# Reshaping a minibinder's interface with TnpV

A tryptophan on a helix near the C-terminal end of the bacterial protein TnpV marked one side of the site addressed by a 74-residue, three-helix minibinder. The rest of the site mixed hydrophobic helical surfaces with acidic side chains and loops.

Target sequence: MNRYGRQAETMWKQACPGRYAALEDPEAFFTGLGKLAMEMVLDLEVKIAGPDVPGEAYLEKVGRLNAARNQAEEVARAEILAPPETEEPDEEDEDPGDPGSNLLAWINRHEHQSSQEDELD

Starting binder sequence: SLEEIIEEFISSVNEFVRSSGDELFNRWLRRLLEQLRSAGSPEEIITIALIIMRVIRRHIREEREERRRRRRRR

The two are predicted to dock like this:
Amino acid sequence: MNRYGRQAETMWKQACPGRYAALEDPEAFFTGLGKLAMEMVLDLEVKIAGPDVPGEAYLEKVGRLNAARNQAEEVARAEILAPPETEEPDEEDEDPGDPGSNLLAWINRHEHQSSQEDELD
Amino acid sequence: SLEEIIEEFISSVNEFVRSSGDELFNRWLRRLLEQLRSAGSPEEIITIALIIMRVIRRHIREEREERRRRRRRR
């Protein structure tokens, strides 16, 4: 398991220990997420850094590449590593053809049935 | 059933990938689908599917915002 997988496991234990405990094979699960997160970081840092800048000094290039990697890691953490939520942040793109509409409806029915008992804070 | 809903979801994601021209985004989605197919429990399946939905929604938002920025520059 790479460091991204370890980060995800830590976040899950802190944020959603019940969901973490429900995983049958947490080591395999977080190894898979960590591998994908590493691939996403490598792809995004190239995309964010962009092409070489003509006349750029060595230290300026190092700083740009480091910043690109930091940004890529923030995206991968948010998109791949953080425990997913069923809440939709904005509903502006609700199309009947969006992938997962039926799955989200199914999840909401089953999670709302369970979560109703837990929302008495 | 959950199995039927998951197969419909996979089919919808594959169709979305075929209609998308974003090579990196499509590669990430294909990797997530591989992990979904390898998942051993309903919790793992649901979680990976939710991650896929999050990635797709972010991509759609980014494309819409990029189109708005291009219009403002004209």

All structures and binding effects described here came from computation rather than measurement. Each design made replacements in the best binder so far, called the baseline, and was compared with it.

## Helix 3 and the target's loops

Design 1, with E44N and I51F in the binder, produced far looser predicted binding than the starting baseline. On helix 3, E44 had hydrogen-bonded to the backbone of target D25, while I51 had rested against target L33, I80 and P84. The variant could not be placed reliably, so a lost bond and a crowded phenyl ring were only possible explanations.

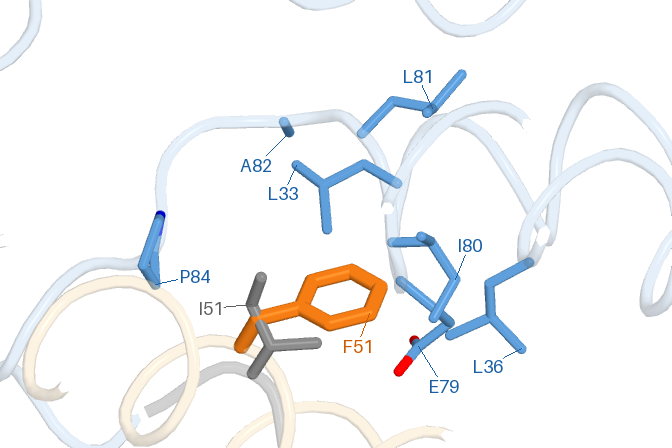
I51F, with the variant laid onto the earlier pose, showing the old side chain in gray, the new one in orange and target residues including L33, I80 and P84 in blue. Each close-up shows one of several predicted models, with close polar atoms joined by dashes; the text goes by what most predictions agree on, which may be fewer bonds.

Design 2, carrying E43W and R54K, was expected to bind the target much more weakly than the baseline. Binder R54 had hydrogen-bonded to the backbone of target A78, E79 and A82. Lysine, which lacks arginine's broad array of donors, merely lay against E79. Binder position 43 also traded target A22 for S114, so either replacement could have contributed.

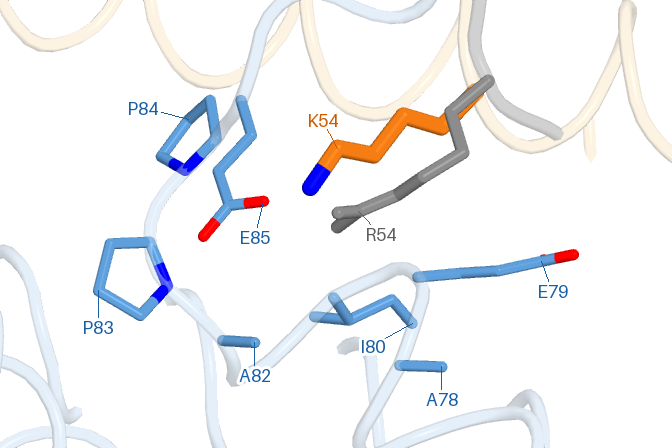
R54K beside target A78, E79, A82 and P84.

## Surface charge and the target's central helix

Design 3, combining E8R and E15R on helix 1, was predicted to leave the binder better able to bind. Binder E8 gave up a hydrogen bond to target N102, and neither arginine found a lasting partner, so direct contacts did not explain the gain. A more positive surface may have suited this acidic target. Both replacements entered the baseline.

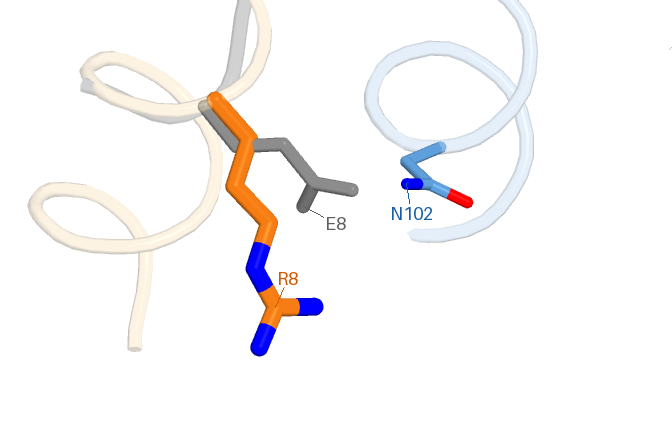
E8R beside target N102.

For design 4, with L2I, G40E, R57E and R58E, the computed binding call was a loss. Binder R57 and R58 had formed salt bridges with target D98 and E79. In a shifted pose, binder E57 hydrogen-bonded to target W106, which binder I2 no longer reached. The new E58 and E40 sat near target E79 and E24, respectively, suggesting repulsion between like charges.

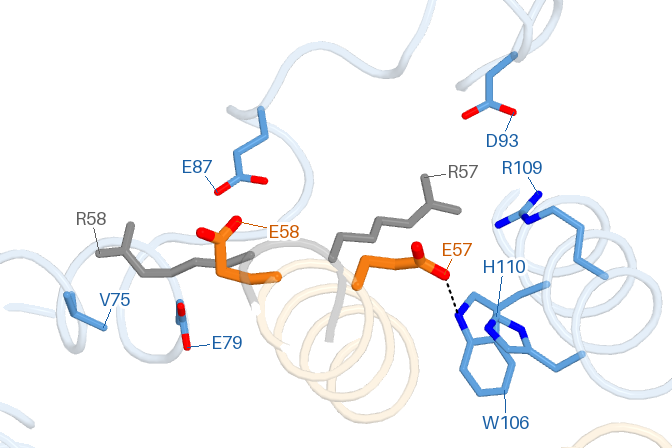
R57E and R58E with target V75, E79 and W106.

Design 5 placed W28L on helix 2, and predicted affinity decreased sharply relative to the baseline. The tryptophan had spread across target L36, M40, D43 and L44 and hydrogen-bonded to D43. Leucine reached only L36 and M40. Although binder D22 gained a salt bridge with target K47, this apparently could not make up for the broad indole ring.

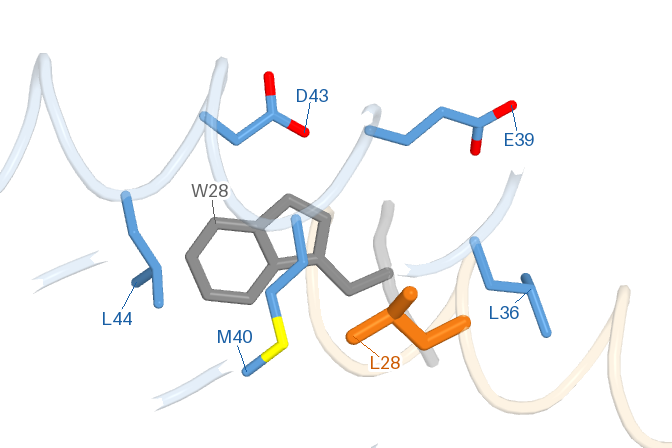
W28L against target L36, M40, D43 and L44.

## Around target F29

With I5W, R31H, E44K and T47Y in design 6, modelled engagement with the target faded greatly. In the baseline, binder I5 had touched target L103 and W106, R31 had paired with target E39, E44 had bonded to the backbone of target E24 and D25, and T47 had nestled among target W12, F29 and P84. No dependable pose emerged to show which disruption mattered.

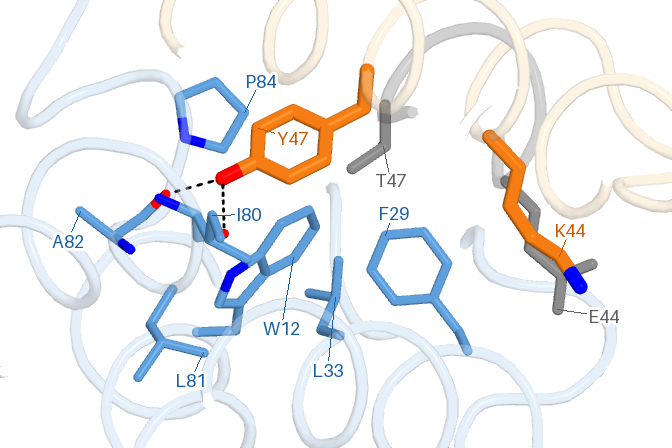
T47Y and E44K with target W12, F29 and P84.

In design 7, E44F alone produced far looser predicted binding than the baseline. The ring met target F29, G32 and L33, but the hydrogen bonds to the E24 and D25 backbone vanished and the binder shifted. A carboxylate can accept hydrogen bonds from backbone amides, and added hydrophobic contact seemed a poor substitute.

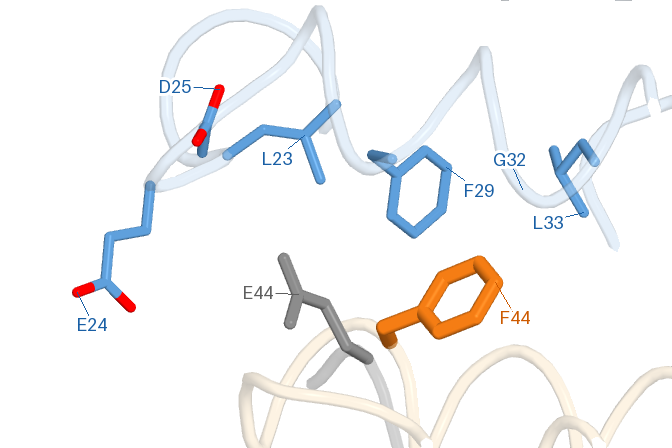
E44F among target E24, D25, F29, G32 and L33.

Design 8, with L2Y, Q35V, E44V and R58K, was expected to bind much more weakly than the baseline. Binder V44 touched target L23 and F29 but could not bond to the neighboring loop. The pose moved, leaving binder Y2 and V35 without stable partners, although K58 preserved the salt bridge to target E79. The result echoed E44F without isolating that position.

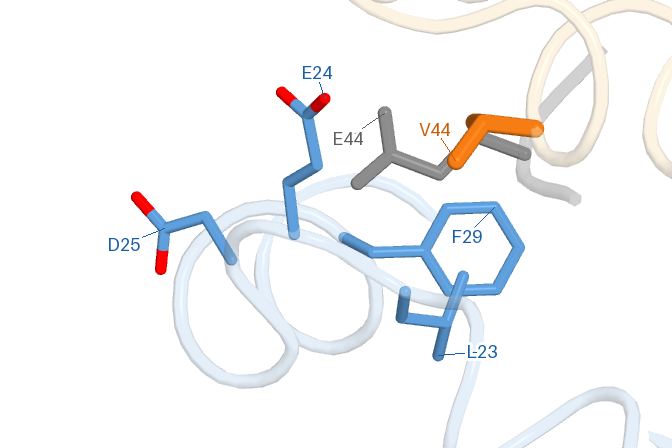
E44V beside target L23, E24, D25 and F29.

V13Y and Q35L, in design 9, were predicted to leave the binder less able to bind. Position 13 on helix 1 made no persistent contact before or after. On helix 2, leucine kept the contact with target G32 and added L33, but sacrificed glutamine's hydrogen bond to the target F29 backbone, a plausible source of the loss.

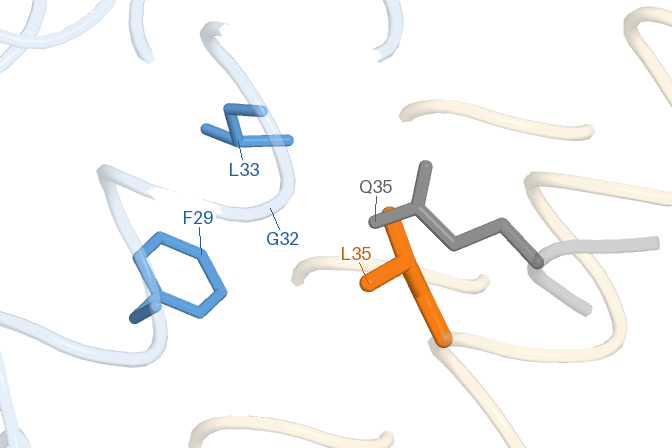
Q35L beside target F29, G32 and L33.

## Helix 1 and target W106

The computed binding call for design 10, with I5L and L50Y, was essentially no change. As the pose shifted, binder position 5 exchanged target W106 for L104 and I107 while keeping L103. Binder Y50 stayed on target P84, left I107 and bonded to the E85 backbone. Gains and losses may have balanced, and the baseline was retained.

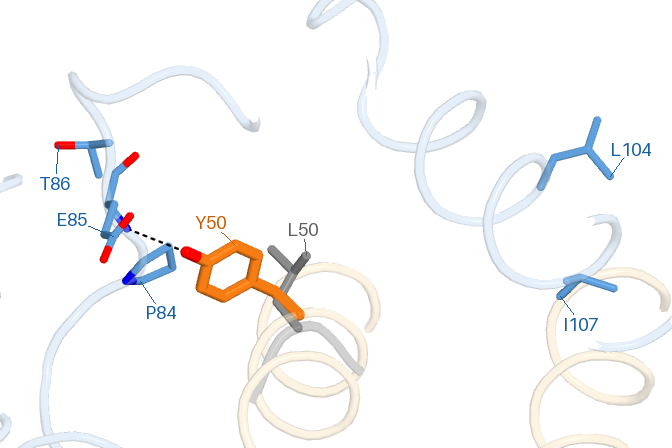
L50Y with target P84, E85 and I107.

Design 11 introduced S12K, and predicted affinity increased relative to the baseline. Serine had touched target P99, whereas lysine lay against target L103 and W106, probably helped by the long hydrocarbon stem beneath its charge. The binder resettled, with its R8 and F9 taking over from L2 and I5 on target W106. S12K was carried forward.

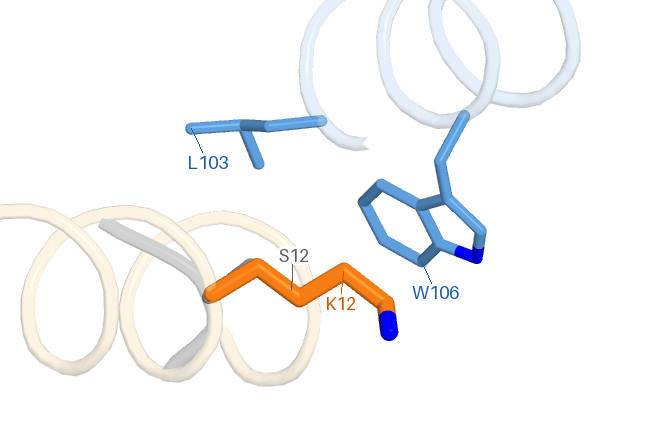
S12K beside target L103 and W106, with the old binder laid onto the new pose.

## The surfaces at target M40 and W12

When design 12 applied W28L to this new baseline, modelled engagement faded steeply. The tryptophan's contacts with target L36, M40, D43 and L44 gave way to leucine touching only target I80. Leucine had now fallen short in two backgrounds, strengthening the inference that this position needed a large ring as well as hydrophobicity.

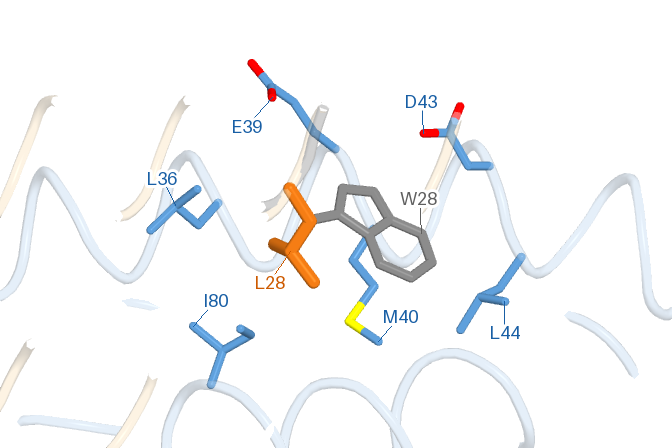
W28L with target L36, M40, D43, L44 and I80.

In design 13, T47L on helix 3 produced looser predicted binding than the baseline. Threonine had fitted among target W12, F29 and P84. Leucine kept W12 and reached target R19 but lost the other two, and the salt bridge from binder E43 to R19 disappeared. The space seemed poorly suited to a larger, wholly nonpolar side chain.

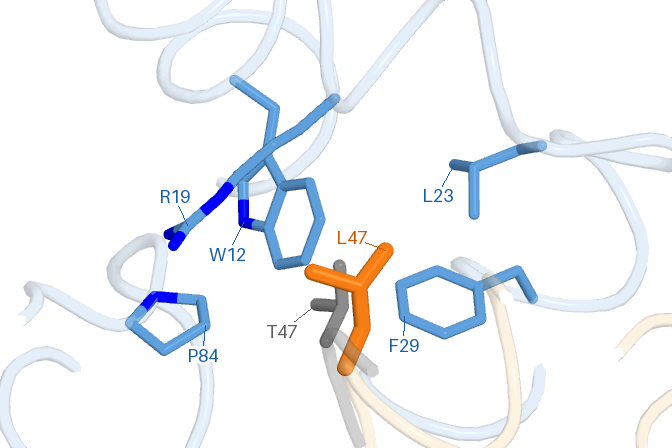
T47L among target W12, R19, F29 and P84.

Design 14, with R31N, L32A, S41N and T47S, was expected to bind more tightly than the baseline. Binder N31 replaced a salt bridge to target E39 with a hydrogen bond, and A32 still touched target L36. In the binder's loop, N41 turned a glancing contact into a bond with the target A22 backbone. Binder S47 stayed against target W12 and F29 while bonding to R19.

Meanwhile, binder W28 moved its hydrogen bond from target D43 to the L36 backbone. The new polar contacts may have helped, though no single replacement could be credited. All four joined the baseline.

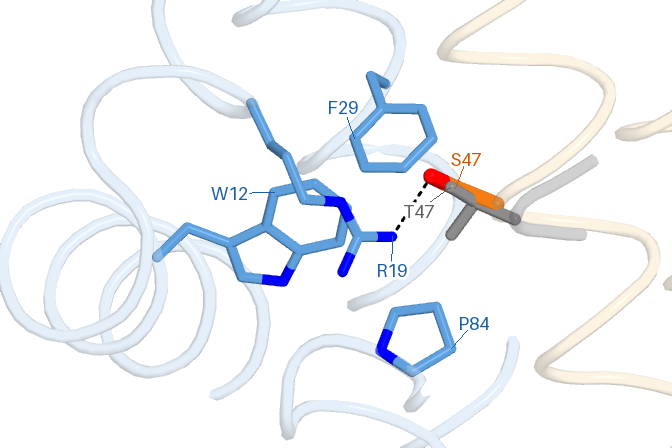
T47S among target W12, R19, F29 and P84.

## The target's E24 loop and neighboring helix

Design 15, pairing F9Y with E44D, was predicted to leave the binder far less able to bind. Binder F9 had only grazed target W106, and tyrosine settled against target L103 and I107. Aspartate preserved the charge at binder position 44 but lost the backbone bonds to target E24 and D25, retaining only F29. Being one carbon shorter, it probably could not reach, although F9Y may also have contributed.

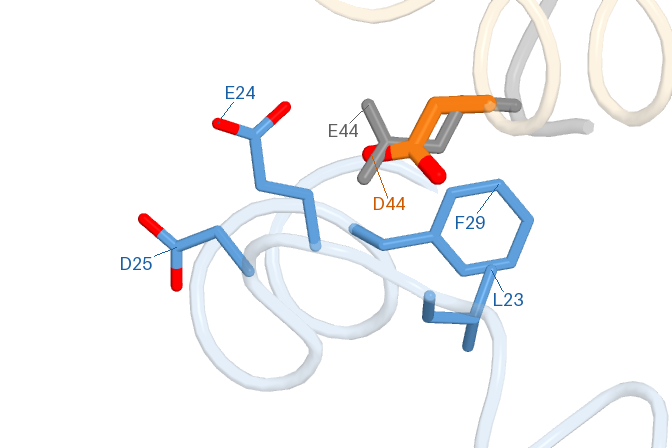
E44D beside target L23, E24, D25 and F29.

For design 16, with K12F, N31M, Q35K and L50K, the computed binding call was a loss. In an altered pose, binder F12 left target W106, and M31 lay along the target helix without the hydrogen bond to E39. The binder's new K35 approached the target's own K35, a likely repulsion. Binder K50 also abandoned leucine's contacts with target P84, T86 and E111, so several causes were plausible.

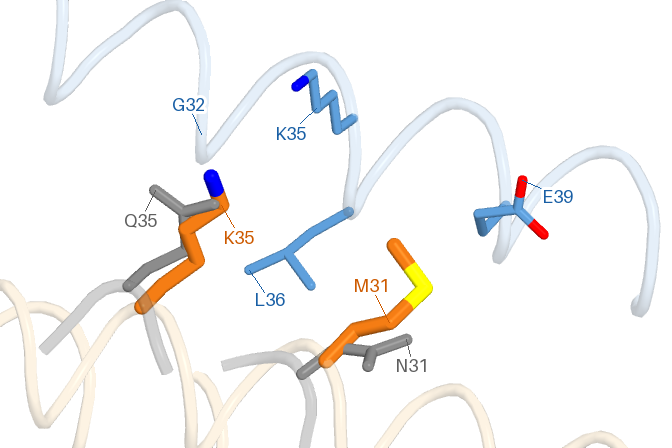
Q35K and N31M facing target G32, K35, L36 and E39.

Design 17 combined R8Q, W28Q, N31F and R67K, and predicted affinity fell far below the baseline. Binder Q28 held on to target M40 but lost L36 and I80, consistent with the earlier cost of removing the indole. Binder F31 exchanged the bond to target E39 for contact with K35 and L36. In addition, binder Q8 lost target W106, and K67 lost the salt bridge to target D98.

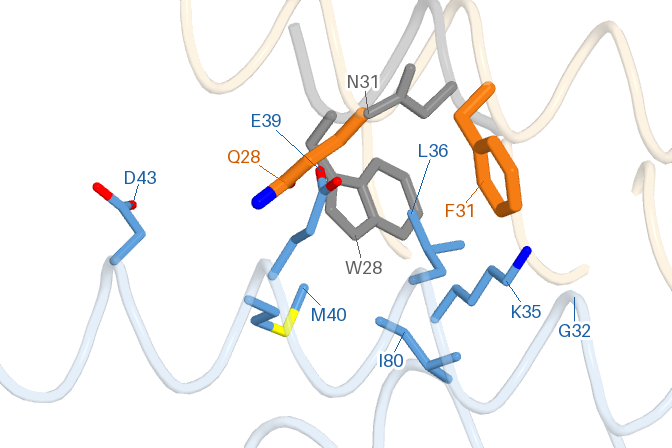
W28Q and N31F with target K35, L36, E39, M40 and I80.

With E44I alone in design 18, modelled engagement faded. Isoleucine retained the contacts with target L23 and F29 but offered no acceptor for the E24 and D25 backbone. Binder Q35 gained a bond to the target G32 backbone, apparently too little to compensate, and the baseline stood.

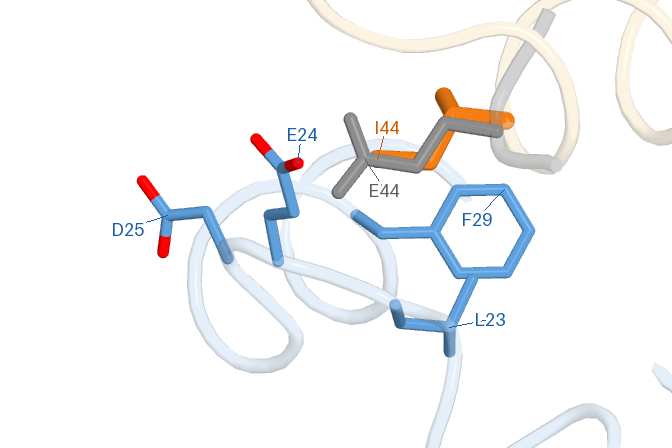
E44I beside target L23, E24, D25 and F29.

## The whole interface

The best binder was design 14, carrying E8R, S12K, E15R, R31N, L32A, S41N and T47S. It was predicted to bind far better than the starting design, and its interface was modelled with confidence.

Final binder sequence: SLEEIIERFISKVNRFVRSSGDELFNRWLRNALEQLRSAGNPEEIISIALIIMRVIRRHIREEREERRRRRRRR

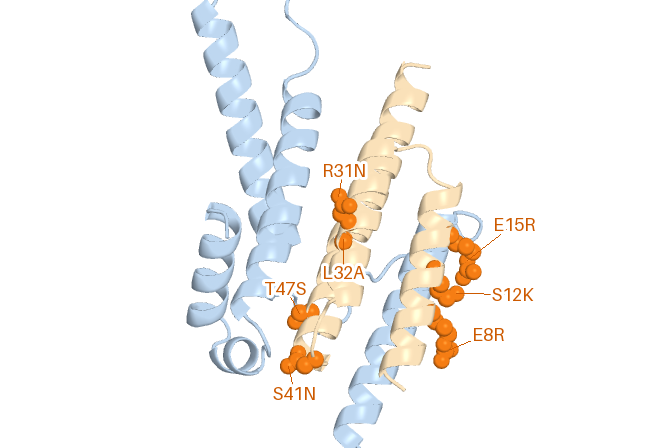
The final complex, with the target in pale blue, the binder in pale orange and side chains that differ from the start as orange spheres.

The predictions most clearly favored keeping two binder residues: glutamate at 44, long enough to bond to the backbone of target E24 and D25, and tryptophan at 28, broad enough to cover target L36 and M40. At binder position 47 they favored a small hydroxyl side chain beside target W12 and F29, and at 12 a lysine lying against target W106.

With less certainty, because the replacements came in groups, they favored arginines at binder positions 8 and 15, asparagines at 31 and 41, and glutamine at 35. The same caution applied to keeping binder I51 against target L33 and I80, and binder R54 and R58 beside target E79. The predictions argued against shrinking position 28, enlarging 47, making 44 shorter or hydrophobic, and introducing like charges near target K35 or E79.